Engineer: The starting design is a 74-residue minibinder against a Spiroplasma SUF system NifU family Fe-S cluster assembly protein.

Target: MNSLIKDNNYYRQIIVDHYSNPINKGILKTKESLTFHHYSNSCVDDFYFEITFNKNVVANAKFEGIGCAISTASIDIFASLIINKTIAEVLTINENYQNMLAAKKYQENILEDLLAFKNVLKQPNRIRCALIISESINEILLVKQGKK

Starting design: NIIDSFFREFGDDGNPDSLIRKILITIHKIYSLYEFMVEDFAIDGPTEEDIEYFIGKLLDLIEELIILIKKLLQ

How does it sit?

Analyst: Every structure and binding outcome here is computed, not measured. Binder helix 2 lays F36 against target I15, V16, A69 and I70, with acidic residues reaching target R12 and R126. Helix 3 follows the target helix bearing Q13, V16 and D17, while helix 1 meets target Y48, E64 and I66.

Engineer: Take S32H+F36M+D40A. Binder S32 hydrogen-bonds to target Y19, F36 covers that hydrophobic patch, and D40 salt-bridges target R12. True or false: this variant is predicted to outperform the start.

Analyst: False, it would fall far short. No reliable pose emerges. Crowding at 32, a lost ring or a lost charge could each contribute. The start remains the working design.

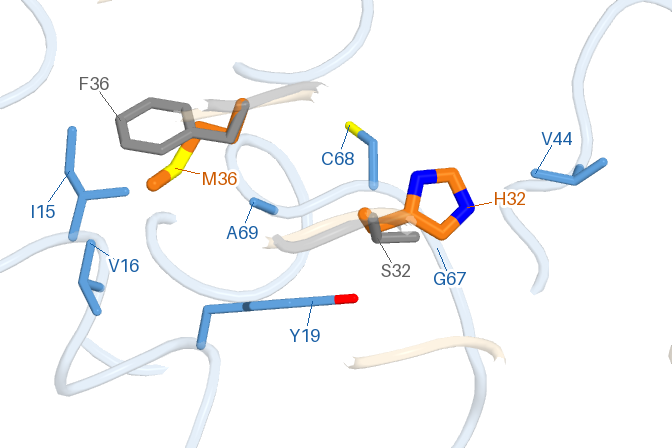
F36M and S32H near target I15, V16, Y19 and A69, with old side chains gray, new ones orange and target residues blue. These views use one predicted model apiece and draw its polar contacts as dashes; only those that persist from model to model count as bonds in the text.

Engineer: Binder K29 and S32 both rest on target Y19. Is predicted binding worse or better with K29E+S32D?

Analyst: Far worse, with no trustworthy placement. Two carboxylates may be costly to bury beside an aromatic ring.

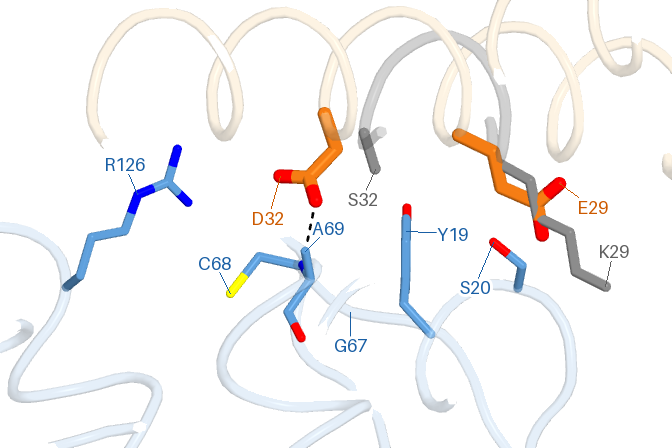
S32D and K29E near target Y19, S20 and A69.

Engineer: In F6Y+F41I+E49W, the original F6 touches target I66, F41 target R12, and E49 target N9 and Q13. Pick the word for modelled binding: stronger or weaker?

Analyst: Weaker. Binder W49 lies against target R12, but Y6 and I41 make no lasting contact. Binder backbone hydrogen bonds to that arginine disappear, which may explain the decline.

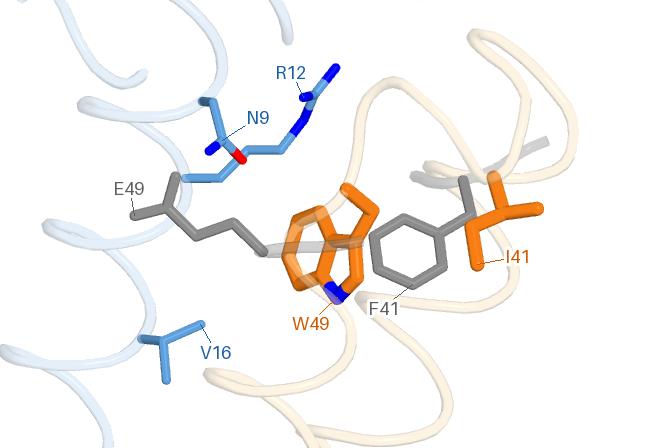
E49W and F41I near target N9, R12 and V16, with the old binder overlaid on the new pose.

Engineer: Binder F7 grazes target E64, H28 touches target I66 and hydrogen-bonds to the G67 backbone, and K29 meets target Y19. True or false: F7A+H28I+K29I is expected to beat the working design.

Analyst: False, it would do much worse. The pose is uncertain, but branched isoleucines may fit this surface poorly, and they cannot supply histidine's hydrogen bond.

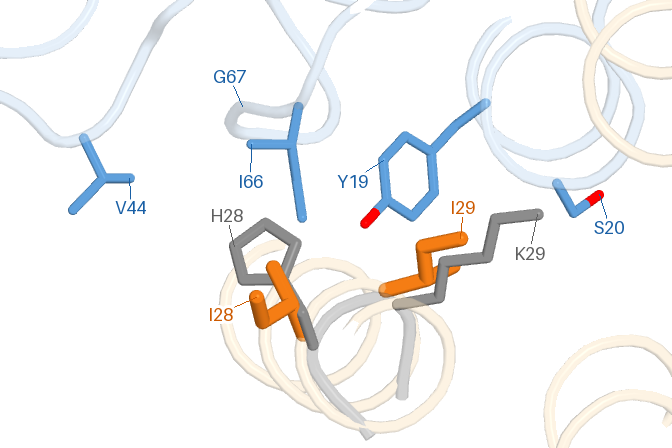
H28I and K29I overlaid on the earlier pose, near target Y19, I66 and G67.

Engineer: Binder F6 and F10 contact target I66 and E64 respectively, and D50 salt-bridges target R12. Is computed binding worse or better with F6I+F10L+D50T?

Analyst: Neither, about unchanged, so it isn't kept. Binder I6 and L10 lose steady contact, while T50 rests against target R12. Binder D44 gains a salt bridge to that arginine and I3 reaches target I66, perhaps compensating.

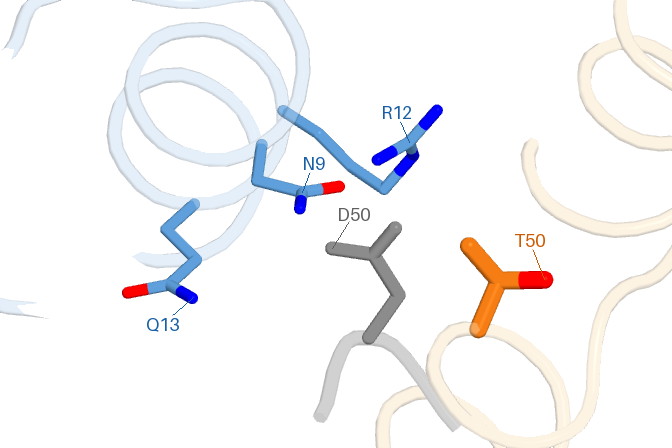
D50T beside target N9, R12 and Q13.

Engineer: F10L+D50N+Y53W changes two of those positions plus Y53, which lies along target Q13 and V16 and hydrogen-bonds to D17. Stronger or weaker in the prediction?

Analyst: Much weaker, without a dependable pose. F10L also appears in the tied variant, so suspicion falls on the bulky tryptophan or the asparagine.

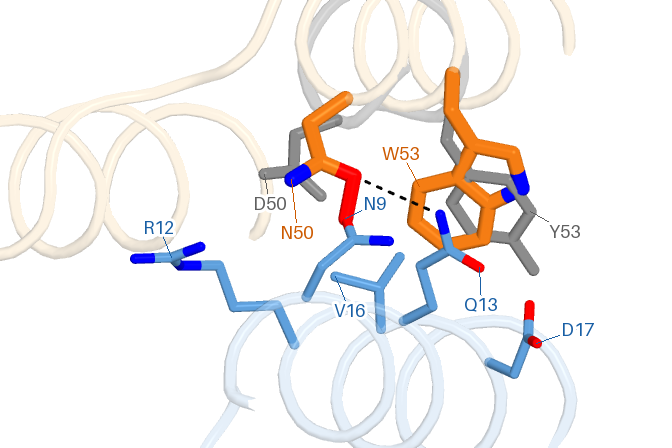
Y53W and D50N near target R12, Q13, V16 and D17.

Engineer: K29G+D50Q replaces the lysine on target Y19 and the aspartate on target N9 and R12. True or false: predicted binding improves.

Analyst: False, it declines. Binder Q50 hydrogen-bonds to target N9 and R12, but G29 hardly reaches target Y19, and hydrogen bonds to target Y19 and G67 vanish. Glycine probably sacrifices packing and loosens the helix.

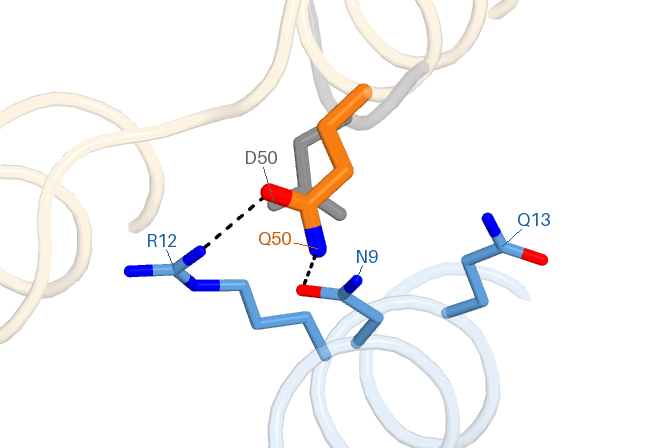
D50Q beside target N9, R12 and Q13.

Engineer: Binder E9 and L61 have no steady partner, while D40 holds target R12 through charge and a backbone hydrogen bond. Is modelled binding worse or better with E9K+D40Q+L61F?

Analyst: Better, and this becomes the working design. Binder K9 salt-bridges target D46, and F61 covers target Y19 and S20. Binder Q40 stays against target R12 and hydrogen-bonds to Q123, while binder D44 takes over the salt bridge. Recruiting two idle positions plausibly helps, though no mutation is isolated.

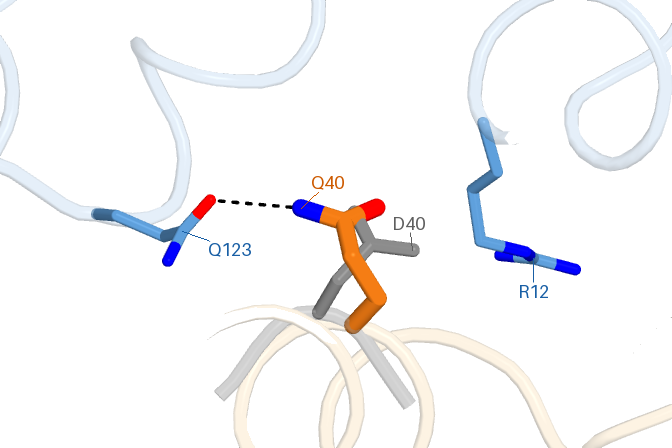
D40Q with target R12 and Q123.

Engineer: Now D50T+Y53F. Binder D50 still pairs with target R12, and Y53 hydrogen-bonds to target D17. Which word fits the expected binding, stronger or weaker?

Analyst: Stronger, so both carry forward. The pose shifts, with binder F53 against target R12, Q13 and V16, and T50 only brushing target N9 and R12. The ring's packing seems to matter more than its hydroxyl, and a less polar face may be easier to bury.

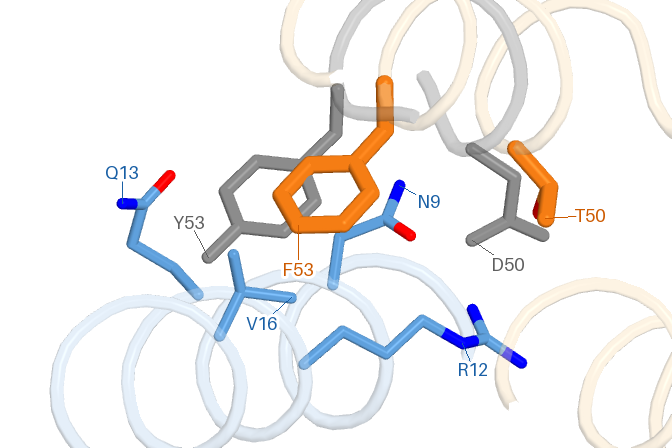
Y53F and D50T near target N9, R12, Q13 and V16, with the old binder overlaid on the new pose.

Engineer: Binder K29 now meets target Y19 and S20, D44 bonds to target N8 and R12, and F53 sits as described. True or false: K29E+D44Y+F53N is predicted to outperform the working design.

Analyst: False, by a wide margin. No convincing pose appears. Losing a salt bridge and an aromatic contact could both hurt, and K29E recurs from an earlier poor variant.

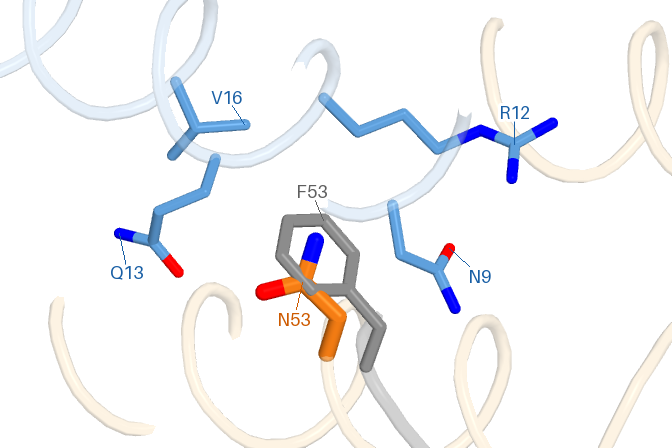
F53N overlaid on the earlier pose, near target R12, Q13 and V16.

Engineer: Binder R8 skims target V44, H28 contacts target I66 and G67, and F54 touches target R12. Is computed binding worse or better with R8K+H28Y+F54M?

Analyst: Better, and all three join the working design. In a shifted pose, binder Y28 spreads over target V44, I66 and G67, M54 meets target V16, and K8 has no stable partner. Binder S32 gains a hydrogen bond to the target A69 backbone. The larger ring may repay histidine's lost hydrogen bond with nonpolar contact, though methionine could contribute too.

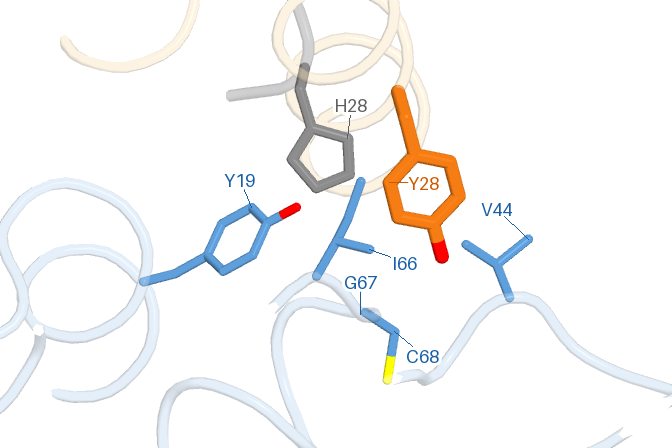
H28Y near target V44, I66 and G67.

Engineer: Consider I3T+F36L+D44T. Binder I3 leans on the target's I27 and K29, F36 on its hydrophobic patch, and D44 bonds to target N8 and R12. Stronger or weaker, as modelled?

Analyst: Far weaker, with no credible placement. Leucine may cover the patch less fully than phenylalanine, and threonine cannot replace aspartate's charge.

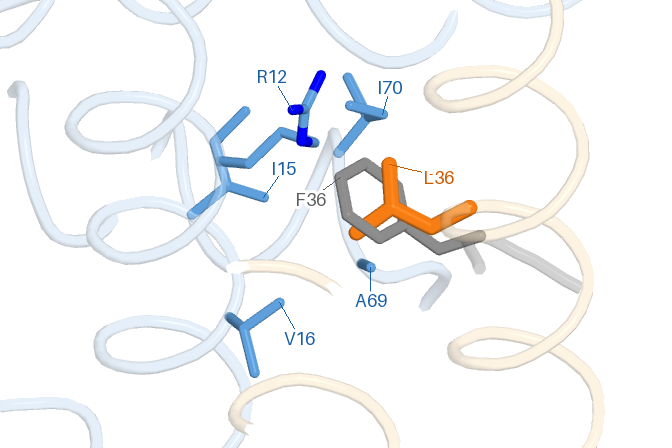
F36L among target I15, V16, A69 and I70.

Engineer: Binder L33 rests on target V16, P46 on target R12, and E49 just reaches target Q13. True or false: L33N+P46F+E49D is expected to bind better.

Analyst: False, far worse. Binder N33 only grazes target V16 and Y19, D49 brushes target N9, and F46 finds no steady contact. Binder S32 and T47 lose their hydrogen bonds to target A69 and N9. Asparagine likely suits the nonpolar surface poorly, and proline may have shaped the loop.

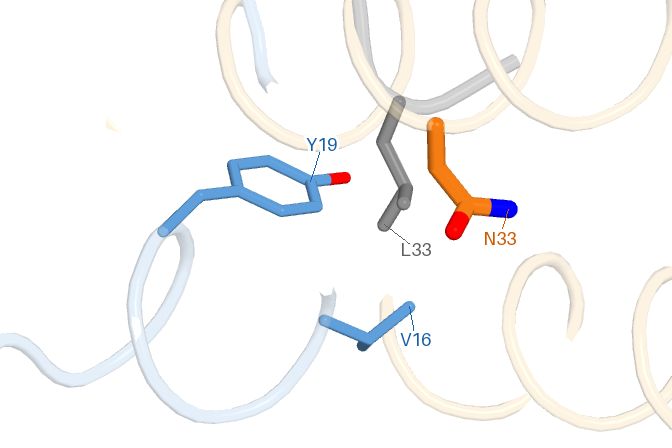
L33N beside target V16 and Y19.

Engineer: Binder D4 salt-bridges target K29, I25 touches target I66, and T47 makes a backbone hydrogen bond with target N9. Is predicted binding worse or better with D4E+I25T+T47S?

Analyst: Neither, roughly level, and the working design stays. Binder T25 keeps the packing and S47 the hydrogen bond. Binder E4 loses the salt bridge, suggesting that pair adds little.

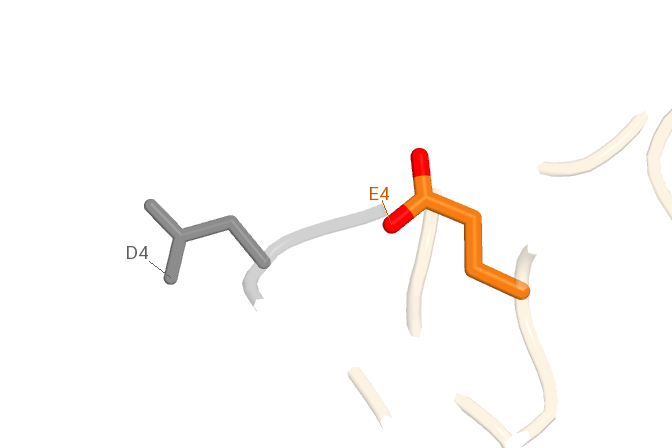
D4E with the old binder overlaid on the new pose and no target residue close enough to draw.

Engineer: K29W+S32F+T47Q alters two residues on target Y19 and the threonine on target N9. Binder K29 also sits near positively charged target K25. Choose for computed binding: stronger or weaker?

Analyst: Much weaker, and the pose is unresolved. Large rings probably crowd the space around target Y19, outweighing any relief from charge repulsion.

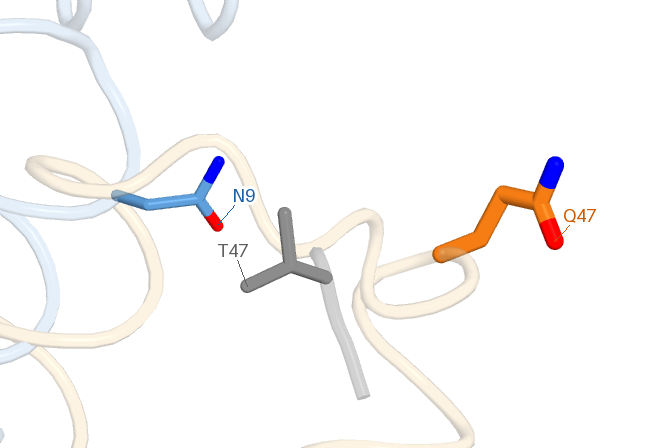
T47Q overlaid on the earlier pose, beside target N9.

Engineer: Binder E35 salt-bridges target R126, and F36 still covers target I15, V16, A69 and I70. True or false: E35K+F36V is predicted to beat the working design.

Analyst: False, it would trail badly, with no reliable pose. Lysine presumably repels the arginine, while valine may leave the patch underfilled.

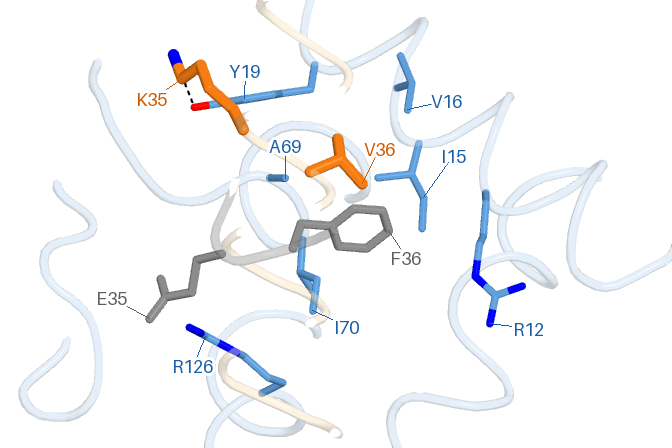
F36V and E35K near target I15, V16, A69, I70 and R126.

Engineer: Which design comes out best overall?

Analyst: The one carrying R8K+E9K+H28Y+D40Q+D50T+Y53F+F54M+L61F. It is predicted to bind far better than the start, with a confidently modelled interface.

Final design: NIIDSFFKKFGDDGNPDSLIRKILITIYKIYSLYEFMVEQFAIDGPTEETIEFMIGKLLDFIEELIILIKKLLQ

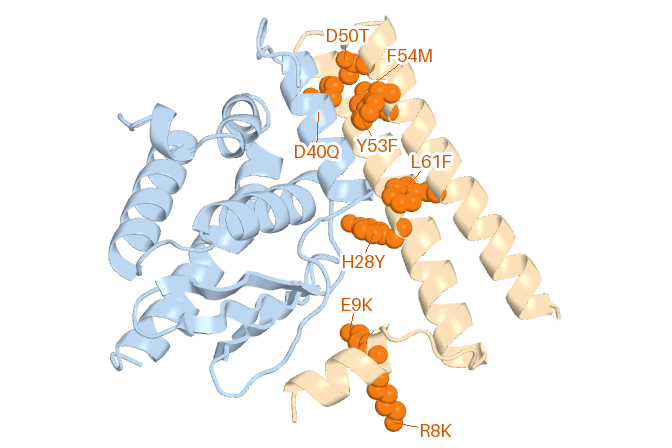
The final complex, with the target pale blue, the binder pale orange and side chains that differ from the start as orange spheres.

Engineer: What does this target want from a binder?

Analyst: The predictions favor a hydrophobic centre, with binder F36 on target I15, V16, A69 and I70, and binder L33, F53 and M54 around target V16. Aromatic rings extend it: binder Y28 over target V44 and I66, and binder F61 over target Y19 and S20. Around that, they favor acidic binder E35 and E39 facing target R126, acidic D44 facing target R12, and neutral polar side chains at binder 40 and 50.

They also favor keeping the binder's small S32 and long K29 beside target Y19. Avoid bulk or charge at 32, losing the ring at 36, and polar replacements at 33 or 53. Since the mutations all come in groups, each single-position preference remains an inference.